The target is an acyltransferase MbtK/IucB-like conserved domain-containing protein from Flammeovirga sp. SJP92; the sequence used here may be a single domain of it. The binder is an antibody Fv, a heavy-chain and a light-chain variable domain. The structures and the binding changes on this page are all computed, from a model that judges predicted interfaces; nothing here is measured.

Target sequence: MVEFYYAPKDRVGQHYDAKIGDYGFHILAGPKEMVISQFTTHIFVYLLTFLFQQEEVERVVVEPDVNNEKIHVLNKRAGFIYDKKIEFEEKTAFLAFNNRSSFQKALDNIQLP

Starting design: VH: QVQLVQSGGGVVQPGRSLKLSCLASGYTLNGYSLNWVKQRPGRGLEWIGRILFTLGFDHYNQDFKDRFTISRDKSKNTLYLQMNSLRPEDTAVYYCARVLKRRFADWGQGTLVTVSS VL: DIQMTQSPSTLSASVGDRVTITCKASENVENYLSWYQQKPGKAPKLLIYGASSLQTGVPSRFSGSGSGTDFTLTISSLQPDDFATYYCGQAYSIVFTFGQGTKVEVK

In silico complex, binder last:
Amino acid sequence: MVEFYYAPKDRVGQHYDAKIGDYGFHILAGPKEMVISQFTTHIFVYLLTFLFQQEEVERVVVEPDVNNEKIHVLNKRAGFIYDKKIEFEEKTAFLAFNNRSSFQKALDNIQLP
Amino acid sequence: QVQLVQSGGGVVQPGRSLKLSCLASGYTLNGYSLNWVKQRPGRGLEWIGRILFTLGFDHYNQDFKDRFTISRDKSKNTLYLQMNSLRPEDTAVYYCARVLKRRFADWGQGTLVTVSS
Amino acid sequence: DIQMTQSPSTLSASVGDRVTITCKASENVENYLSWYQQKPGKAPKLLIYGASSLQTGVPSRFSGSGSGTDFTLTISSLQPDDFATYYCGQAYSIVFTFGQGTKVEVK
């Protein structure tokens, strides 16, 4: 399941200079077979393609748990650039951003069918 | 070409409610915000708020947040402004407008609302 | 909220004059500043966006300059069609705001 949010109205917006065009997503717990694969890479490409088709989406933000090593590989493969660590009450997360330029560069490196 | 056609204005008594409509046409509204802007007679422009048409996220000028609600119906390509507890200072022309890349690119024709006893 | 202050509030001018209108933001808005023209009974019309970019169909006698907090709209040679009210507006923050307007009228 994927949950979209608007970063300026989300708690993440309190940890950086949130801009009018900043949107985020969470990938909630999925099937046990959700791993680093061509399938999961295609899911990230699909989500980012959908978001960047929205003209008011200028930047996508994510805040993955620092301990989620697999998600960092997928995020970086999809073009997210990691900025800093931030503290929430329940986790330490990385703050990472993507835009159309970094996403396009990532697409150039991803072999799609 | 985007067209914004407004309706729903009129004369109402203080304390009453009114719902304004803004019909969008020309192409899909995916990824655009639709906005309401107030202009009192002889006064400047005042932004009320916006809604991201596809995702449904909204933002308000705090001066209006308590009494005004922005909504949309995607199946009708229509934006709404629900105005409650109307006051004489709400007498104004109300514009709907499309914001594209941080500028008000398209405007409706305006709807006059008059609040008088 | 970012307050936008225009100067002057009213400007009397003749056809052919160079007209300059200023807009000052209370906070840095980078280049997310636009200029609008409004004639009586009509909706506003976008003239300049991104502080200095001319909207399609707008005559080249209109120009915009500035960044950050101080912005200027210039009409190089005023024409009869240019008597109107002009507004600046910022869309940098979550809350959009407009200047109070500048009426350009016949001297």

Residues are numbered sequentially along each chain as shown, not by an antibody scheme.

In the starting model, the heavy chain does most of the work. Its F57 lies against target F4, Y5, Y6 and Y23, with L52 and L55 alongside, touching Y23 and, respectively, E56 and F50. Heavy-chain G31 and S33 hydrogen-bond to the acidic stretch Q54–E56, and heavy-chain R102 pairs with target E58 while covering I20. The light chain adds a smaller greasy edge: I94 against target P8 and F96 against I20. This design is the first reference. Each candidate changes the current reference, and replaces it only if predicted to be better.

## Candidate 1: light-chain F96I

Under the F96I variant, interaction with the target is predicted to be disfavoured, by a clear margin, and the reference stays. F96 sits in CDR-L3 and rests on target I20. With I96 the model finds no placement it can trust, so there are no new contacts to compare. Isoleucine is greasy too, so a loss of greasy character doesn't explain the drop.

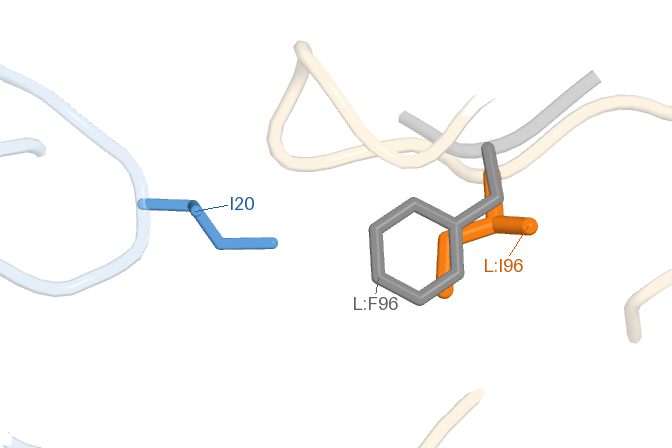
Light-chain F96I beside target I20, with the old side chain in gray, the new one in orange and the target in blue. The close-ups each come from a single predicted structure, whose polar contacts are dashed; the text counts only contacts that most of the models share.

## Candidate 2: heavy-chain H59Q with light-chain Y92D

For this binder, H59Q plus Y92D is predicted to be binding-neutral, so the reference is kept. In CDR-H2, H59 touches target Y6 and K9; Q59 keeps only Y6. In CDR-L3, Y92 makes slight contact with K19 and I20, while D92 forms a salt bridge with K19. Light-chain E30 also pairs with K19, and heavy-chain N30 gains a backbone hydrogen bond with E55. The gains may offset the lost K9 contact, but the two changes can't be separated.

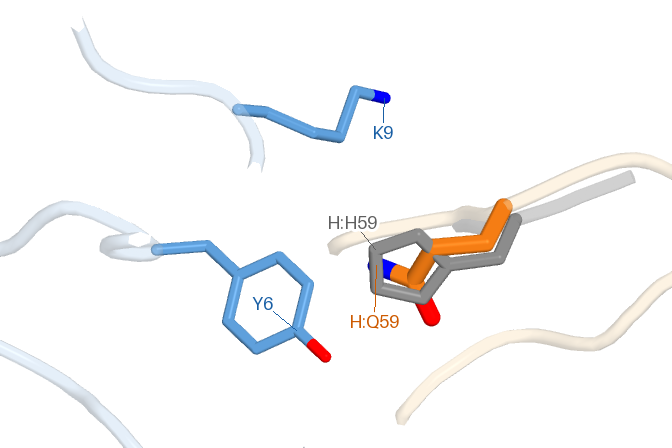
Heavy-chain H59Q beside target Y6 and K9.

## Candidate 3: heavy-chain S33K with heavy-chain D58Y

S33K plus D58Y on the target: probable impairment, and a large one. The reference stands. S33, in CDR-H1, hydrogen-bonds to target E56, and the backbone of D58, in CDR-H2, hydrogen-bonds to K9. Neither replacement gets a reliable placement. Both new side chains are much bulkier, which may be the trouble, but this candidate can't say which change does the damage.

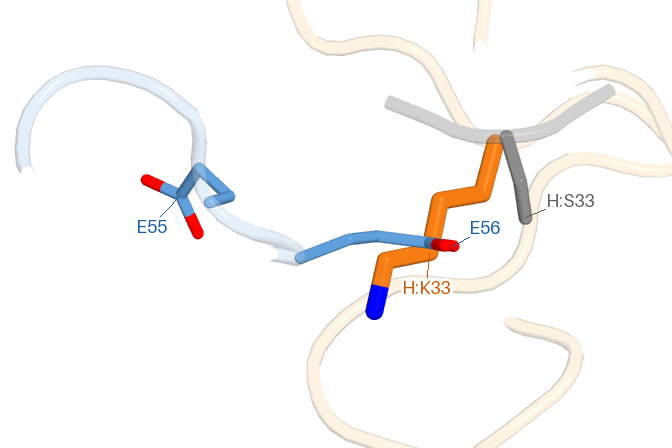
Heavy-chain S33K laid onto the earlier design's pose, with target E55 and E56.

## Candidate 4: light-chain I94L

Under the I94L variant, interaction with the target is predicted to be favoured, and this design becomes the reference. I94, in CDR-L3, rests on target P8 alone; L94 covers both P8 and I20. Heavy-chain H59 loses its contact with Y6. Leucine is as greasy as isoleucine but differently branched, so the likely benefit is its wider reach over this nonpolar patch.

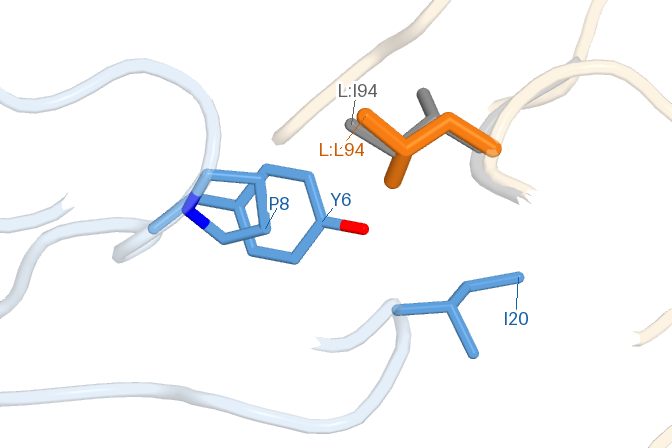
Light-chain I94L beside target Y6, P8 and I20.

## Candidate 5: heavy-chain K101R

For this binder, K101R is predicted to be binding-neutral, and the reference doesn't change. K101, in CDR-H3, makes only slight contact with target E55, whereas R101 forms a salt bridge with it. Both side chains are positively charged, so the swap may simply offer E55 little that is new.

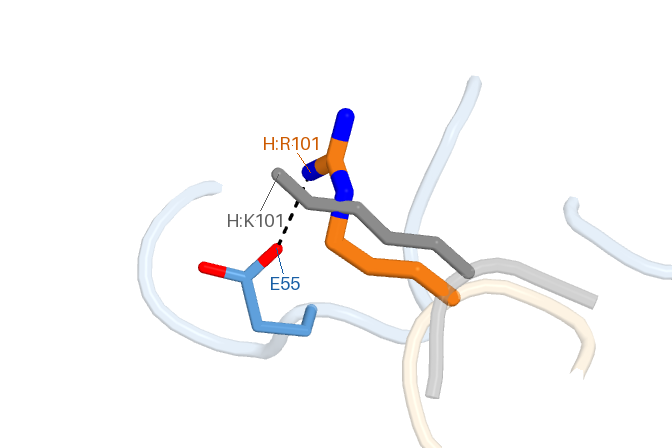
Heavy-chain K101R beside target E55.

## Candidate 6: heavy-chain R102Y

R102Y on the target: probable impairment, again large, so the reference remains. R102, in CDR-H3, does two jobs: it covers target I20 and forms a salt bridge with E58. With Y102 the model no longer gives a dependable pose. Tyrosine could still offer a greasy surface but has no positive charge for E58, which is a likely part of the loss.

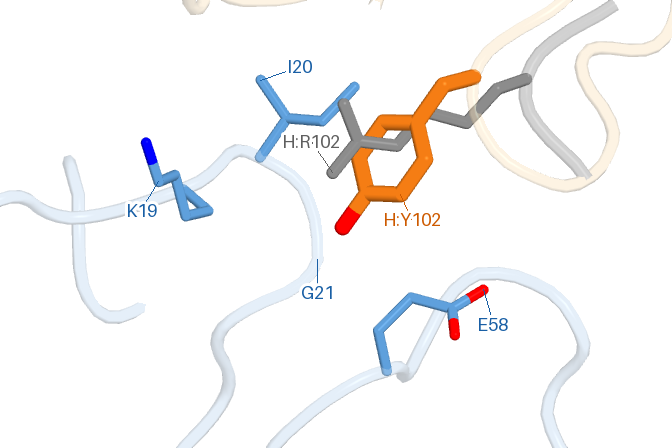
Heavy-chain R102Y beside target K19, I20, G21 and E58.

## Candidate 7: heavy-chain S33K

Under the S33K variant, interaction with the target is predicted to be strongly disfavoured, and the reference stays. In this reference S33 sits snugly against target E56; K33 has no trustworthy placement. This time S33K is alone, so it is enough by itself for a large predicted loss. Lysine's charge should suit acidic E56, so its size is the likelier problem.

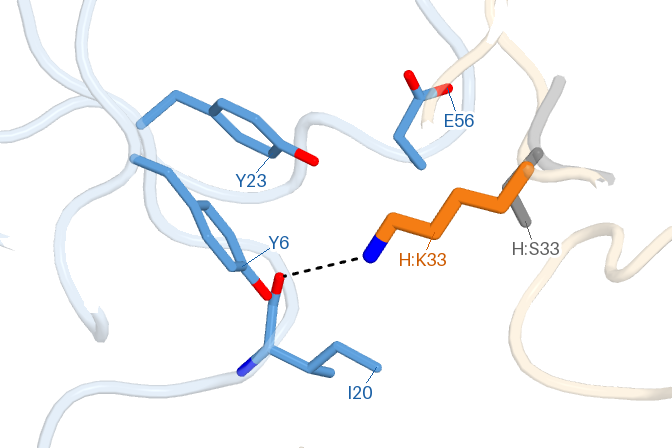
Heavy-chain S33K beside target Y6, I20, Y23 and E56.

## Candidate 8: heavy-chain D58E with light-chain L94P

For this binder, D58E plus L94P is predicted to hinder binding, and the reference is kept. D58 holds target K9 through a backbone hydrogen bond and a salt bridge; E58 has no lasting contact, although it carries the same charge. L94 covers P8 and I20, while P94 only grazes Y6 and I20. New contacts appear in heavy-chain CDR-H2, from R50 to E56, L55 to Q54 and H59 to Y6, but they don't make up the difference. Which change costs more is unresolved.

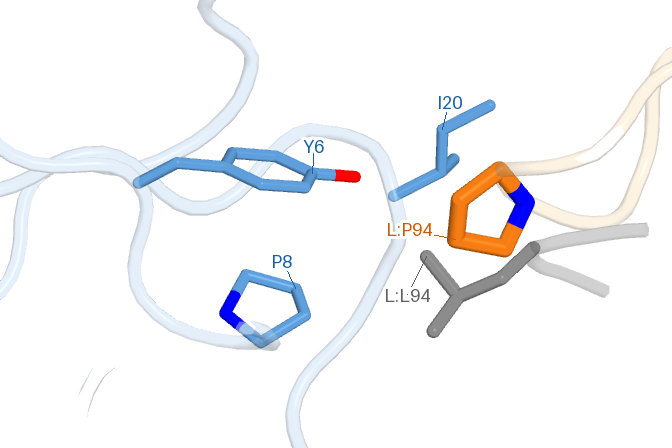
Light-chain L94P beside target Y6, P8 and I20.

## Candidate 9: heavy-chain G31L

G31L on the target: probable wash, so the reference stays. The backbone of G31, in CDR-H1, hydrogen-bonds to target Q54, E55 and E56. L31 keeps only the E55 bond and adds contact with Q53. Heavy-chain T54 loses its bond to Q54, while R50 gains a salt bridge with E56 and the K101 backbone a hydrogen bond to E55. Gains and losses appear to balance.

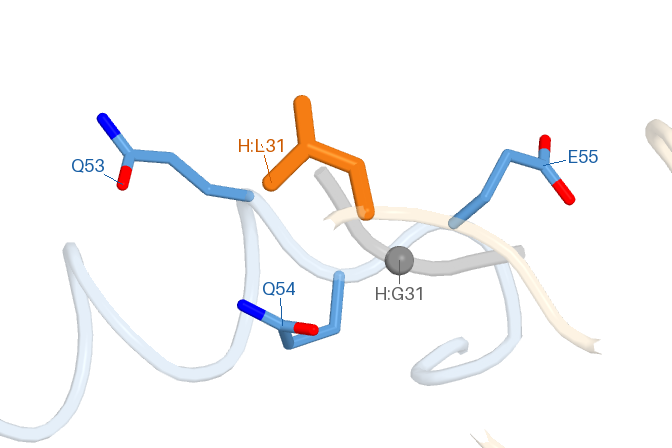
Heavy-chain G31L beside target Q53, Q54 and E55.

## Candidate 10: heavy-chain L100R

Under the L100R variant, interaction with the target is predicted to be favoured, and this design becomes the reference. L100, in CDR-H3, lies against target E55. R100 keeps that contact and adds a salt bridge, and neighbouring K101 now rests on E55 too. A positive side chain is a natural match for an acidic residue, so the new pairing may be part of the gain.

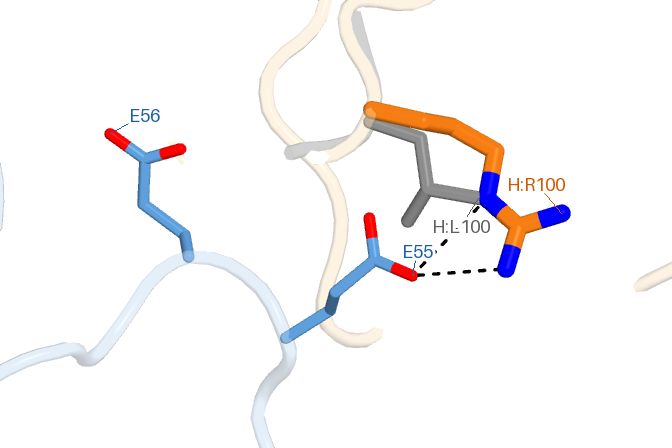
Heavy-chain L100R beside target E55 and E56.

## Candidate 11: heavy-chain R100E

For this binder, R100E is predicted to be binding-neutral, and the reference doesn't change. R100 pairs with target E55; E100, with the same negative charge as E55, only skims it, and K101 loses its contact there as well. A clear loss would be the natural guess. The contacts don't explain why none is predicted, and the result cautions against crediting the R100 salt bridge with too much.

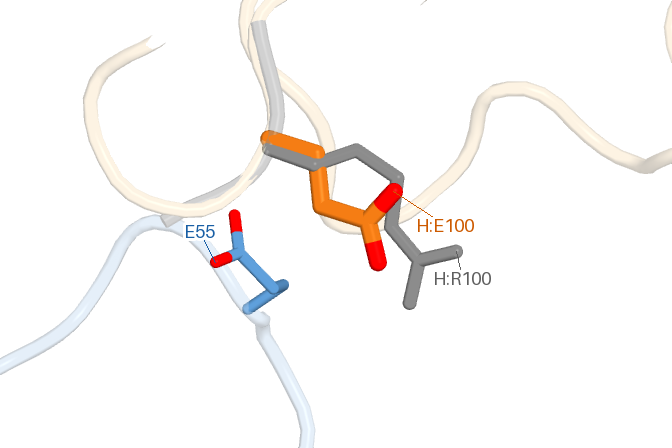
Heavy-chain R100E beside target E55.

## Candidate 12: heavy-chain R102K

R102K on the target: probable impairment, and a large one, so the reference stands. K102 keeps the salt bridge with target E58 but loses the contact with I20. Nearby, R100 loses its salt bridge with E55 and K101 its contact there, while T54 picks up F50. Positive charge alone therefore seems insufficient at this position; the larger arginine, which also covers I20, appears to be needed.

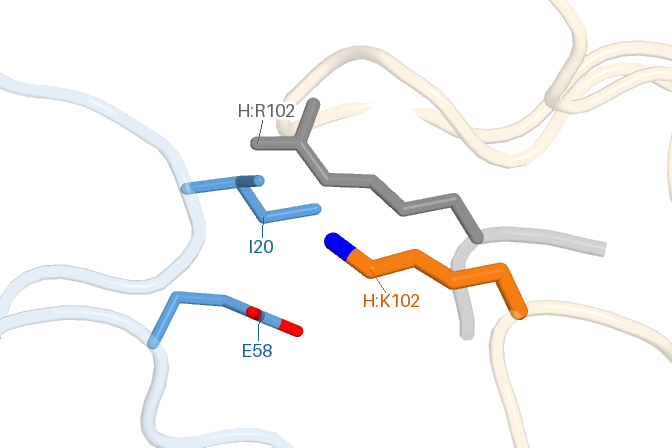
Heavy-chain R102K beside target I20 and E58.

## Candidate 13: heavy-chain L55M with light-chain A91M

Under the L55M plus A91M variant, interaction with the target is predicted to be favoured, and this design becomes the reference. In this reference L55, in CDR-H2, only brushes target F4; M55 settles against F4, F50 and L51. In CDR-L3, A91 and M91 both touch I20 only lightly. Heavy-chain R50 also gains a salt bridge with E56. Methionine's long, greasy side chain suits the nonpolar pocket, but the changes came together and the credit can't be divided.

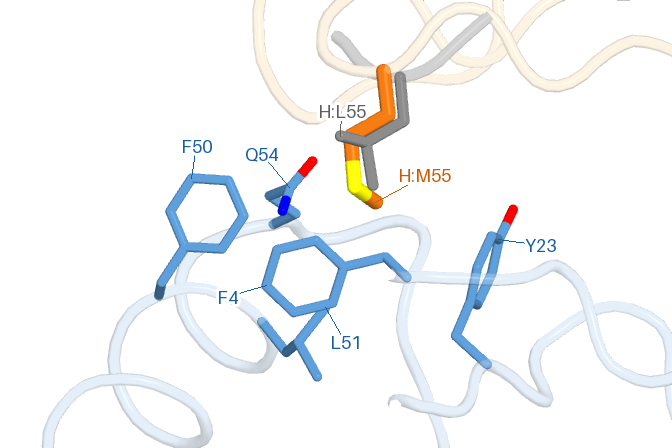
Heavy-chain L55M beside target F4, Y23, F50, L51 and Q54.

## Candidate 14: heavy-chain D58Q with heavy-chain V99H

For this binder, D58Q plus V99H is predicted to hinder binding severely, and the reference is kept. D58 holds target K9 by backbone hydrogen bond and salt bridge; Q58, which has no charge, keeps no steady contact. In CDR-H3, V99 merely grazes E55, while H99 hydrogen-bonds to E56 and rests on it. M55 gains Y23, but R50 loses its salt bridge with E56 and R100 its packing on E55. Losing the hold on K9 may matter, though the pair leaves each share open.

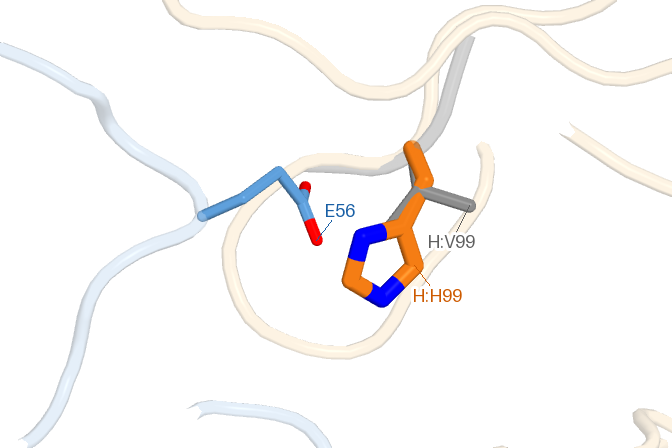
Heavy-chain V99H beside target E56.

## Candidate 15: heavy-chain V99H

V99H on the target: probable impairment, plain but smaller than for the previous pair, so the reference stays. H99 again hydrogen-bonds to target E56, where V99 only grazes E55. The contacts show a gain and don't explain the loss. Since both candidates start from the same reference, the gap between them suggests that D58Q adds harm of its own.

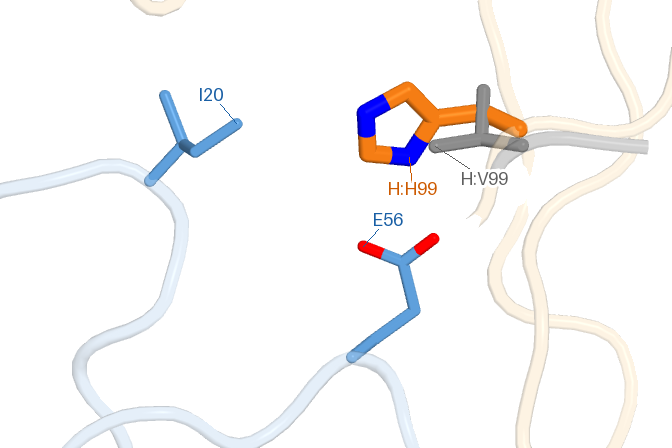
Heavy-chain V99H beside target I20 and E56.

## Candidate 16: heavy-chain R102Y

Under the R102Y variant, interaction with the target is predicted to be strongly disfavoured, and the reference remains. This is the change from candidate 6, now on a reference that also carries R100, M55 and light-chain M91. R102 still covers target I20 and pairs with E58, and Y102 still has no reliable pose. The added changes don't make up for the missing arginine.

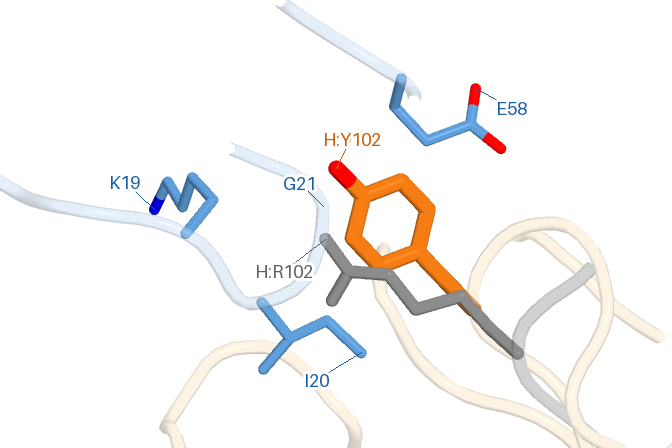
Heavy-chain R102Y on the later reference, beside target K19, I20, G21 and E58.

## Candidate 17: heavy-chain T28S with light-chain F96P

For this binder, T28S plus F96P is predicted to help binding, and this design becomes the reference. Residue 28, in CDR-H1, has no steady target contact before or after. F96 rests on target I20, and P96 gives that up. Meanwhile heavy-chain R50 trades its salt bridge with E56 for contact with I20, and H59 now touches Y6 and K9. The contacts don't clearly account for the gain, and neither change can be credited alone.

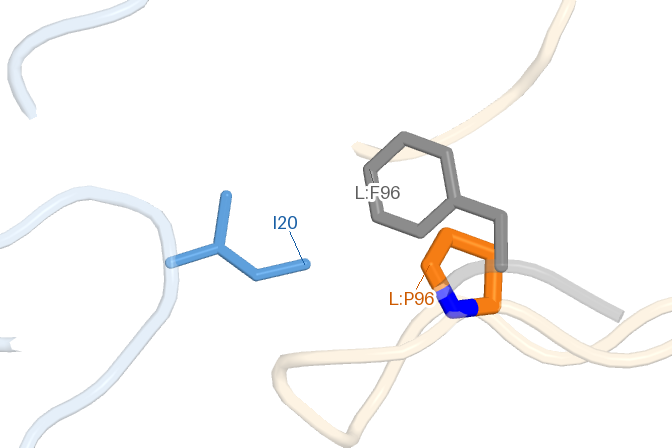
Light-chain F96P beside target I20.

## Candidate 18: heavy-chain M55N

M55N on the target: probable impairment, and a large one, so the reference stays. M55 lies against target F4, F50 and L51; N55 keeps no steady contact with the target. Asparagine is shorter and polar, a likely mismatch for a greasy pocket.

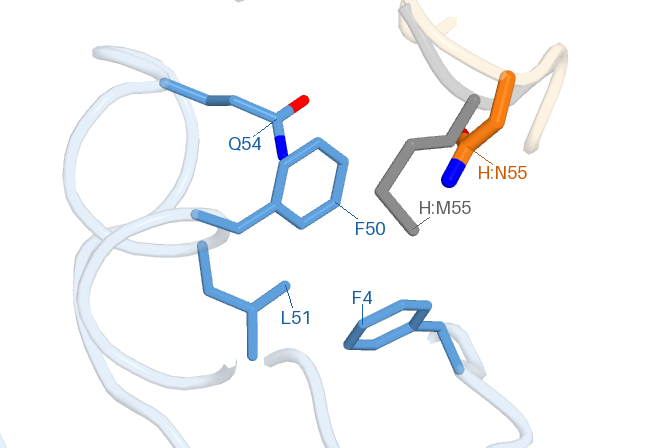
Heavy-chain M55N beside target F4, F50, L51 and Q54.

## The best design

The overall best is candidate 17, predicted to be far better than the starting design, with a confidently modelled interface. It carries heavy-chain T28S, L55M and L100R, and light-chain A91M, I94L and F96P.

Final design: VH: QVQLVQSGGGVVQPGRSLKLSCLASGYSLNGYSLNWVKQRPGRGLEWIGRILFTMGFDHYNQDFKDRFTISRDKSKNTLYLQMNSLRPEDTAVYYCARVRKRRFADWGQGTLVTVSS VL: DIQMTQSPSTLSASVGDRVTITCKASENVENYLSWYQQKPGKAPKLLIYGASSLQTGVPSRFSGSGSGTDFTLTISSLQPDDFATYYCGQMYSLVPTFGQGTKVEVK

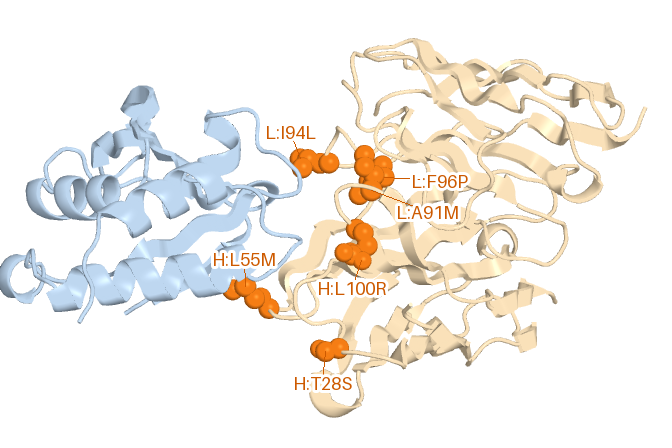
The whole final complex, with the target in pale blue, the binder in pale orange and the side chains that differ from the start as orange spheres.

## What this target wants from a binder

The predictions favor a binder that meets two kinds of surface at once: a greasy one (target F4, Y5, Y6, P8, I20, Y23, F50 and L51) and an acidic one (E55, E56 and E58).

Heavy-chain 102 is the most demanding position tested. It wants arginine, which pairs with E58 and covers I20; tyrosine and lysine are both predicted to be far worse. Heavy-chain 33 wants something small such as serine, because lysine alone brings a large predicted loss. Heavy-chain 55 wants a greasy side chain: methionine arrives in a favoured pair, and asparagine is strongly disfavoured. Heavy-chain F57 touches four aromatic target residues in the model, but no change tests it.

Heavy-chain 58 is best left as aspartate, which holds K9. Tyrosine, glutamate and glutamine all appear in losing candidates, though always with a partner change. Heavy-chain 99 prefers valine to histidine, despite histidine's extra hydrogen bond.

On the light chain, leucine at 94 is favoured over isoleucine, and proline there is doubtful, having been tried only alongside D58E. Position 96 is unsettled: isoleucine looks worse than phenylalanine, yet proline appears in a favoured pair.

Elsewhere there is more freedom. Heavy-chain G31L and K101R look neutral, as does H59Q paired with Y92D. At heavy-chain 100, arginine improves on leucine, but glutamate does about as well as arginine, so extra positive charge facing E55 is no sure gain. The broader caution is that a new hydrogen bond or salt bridge doesn't guarantee a better prediction, while disturbing R102, S33 or the greasy contact at 55 is predicted to be costly.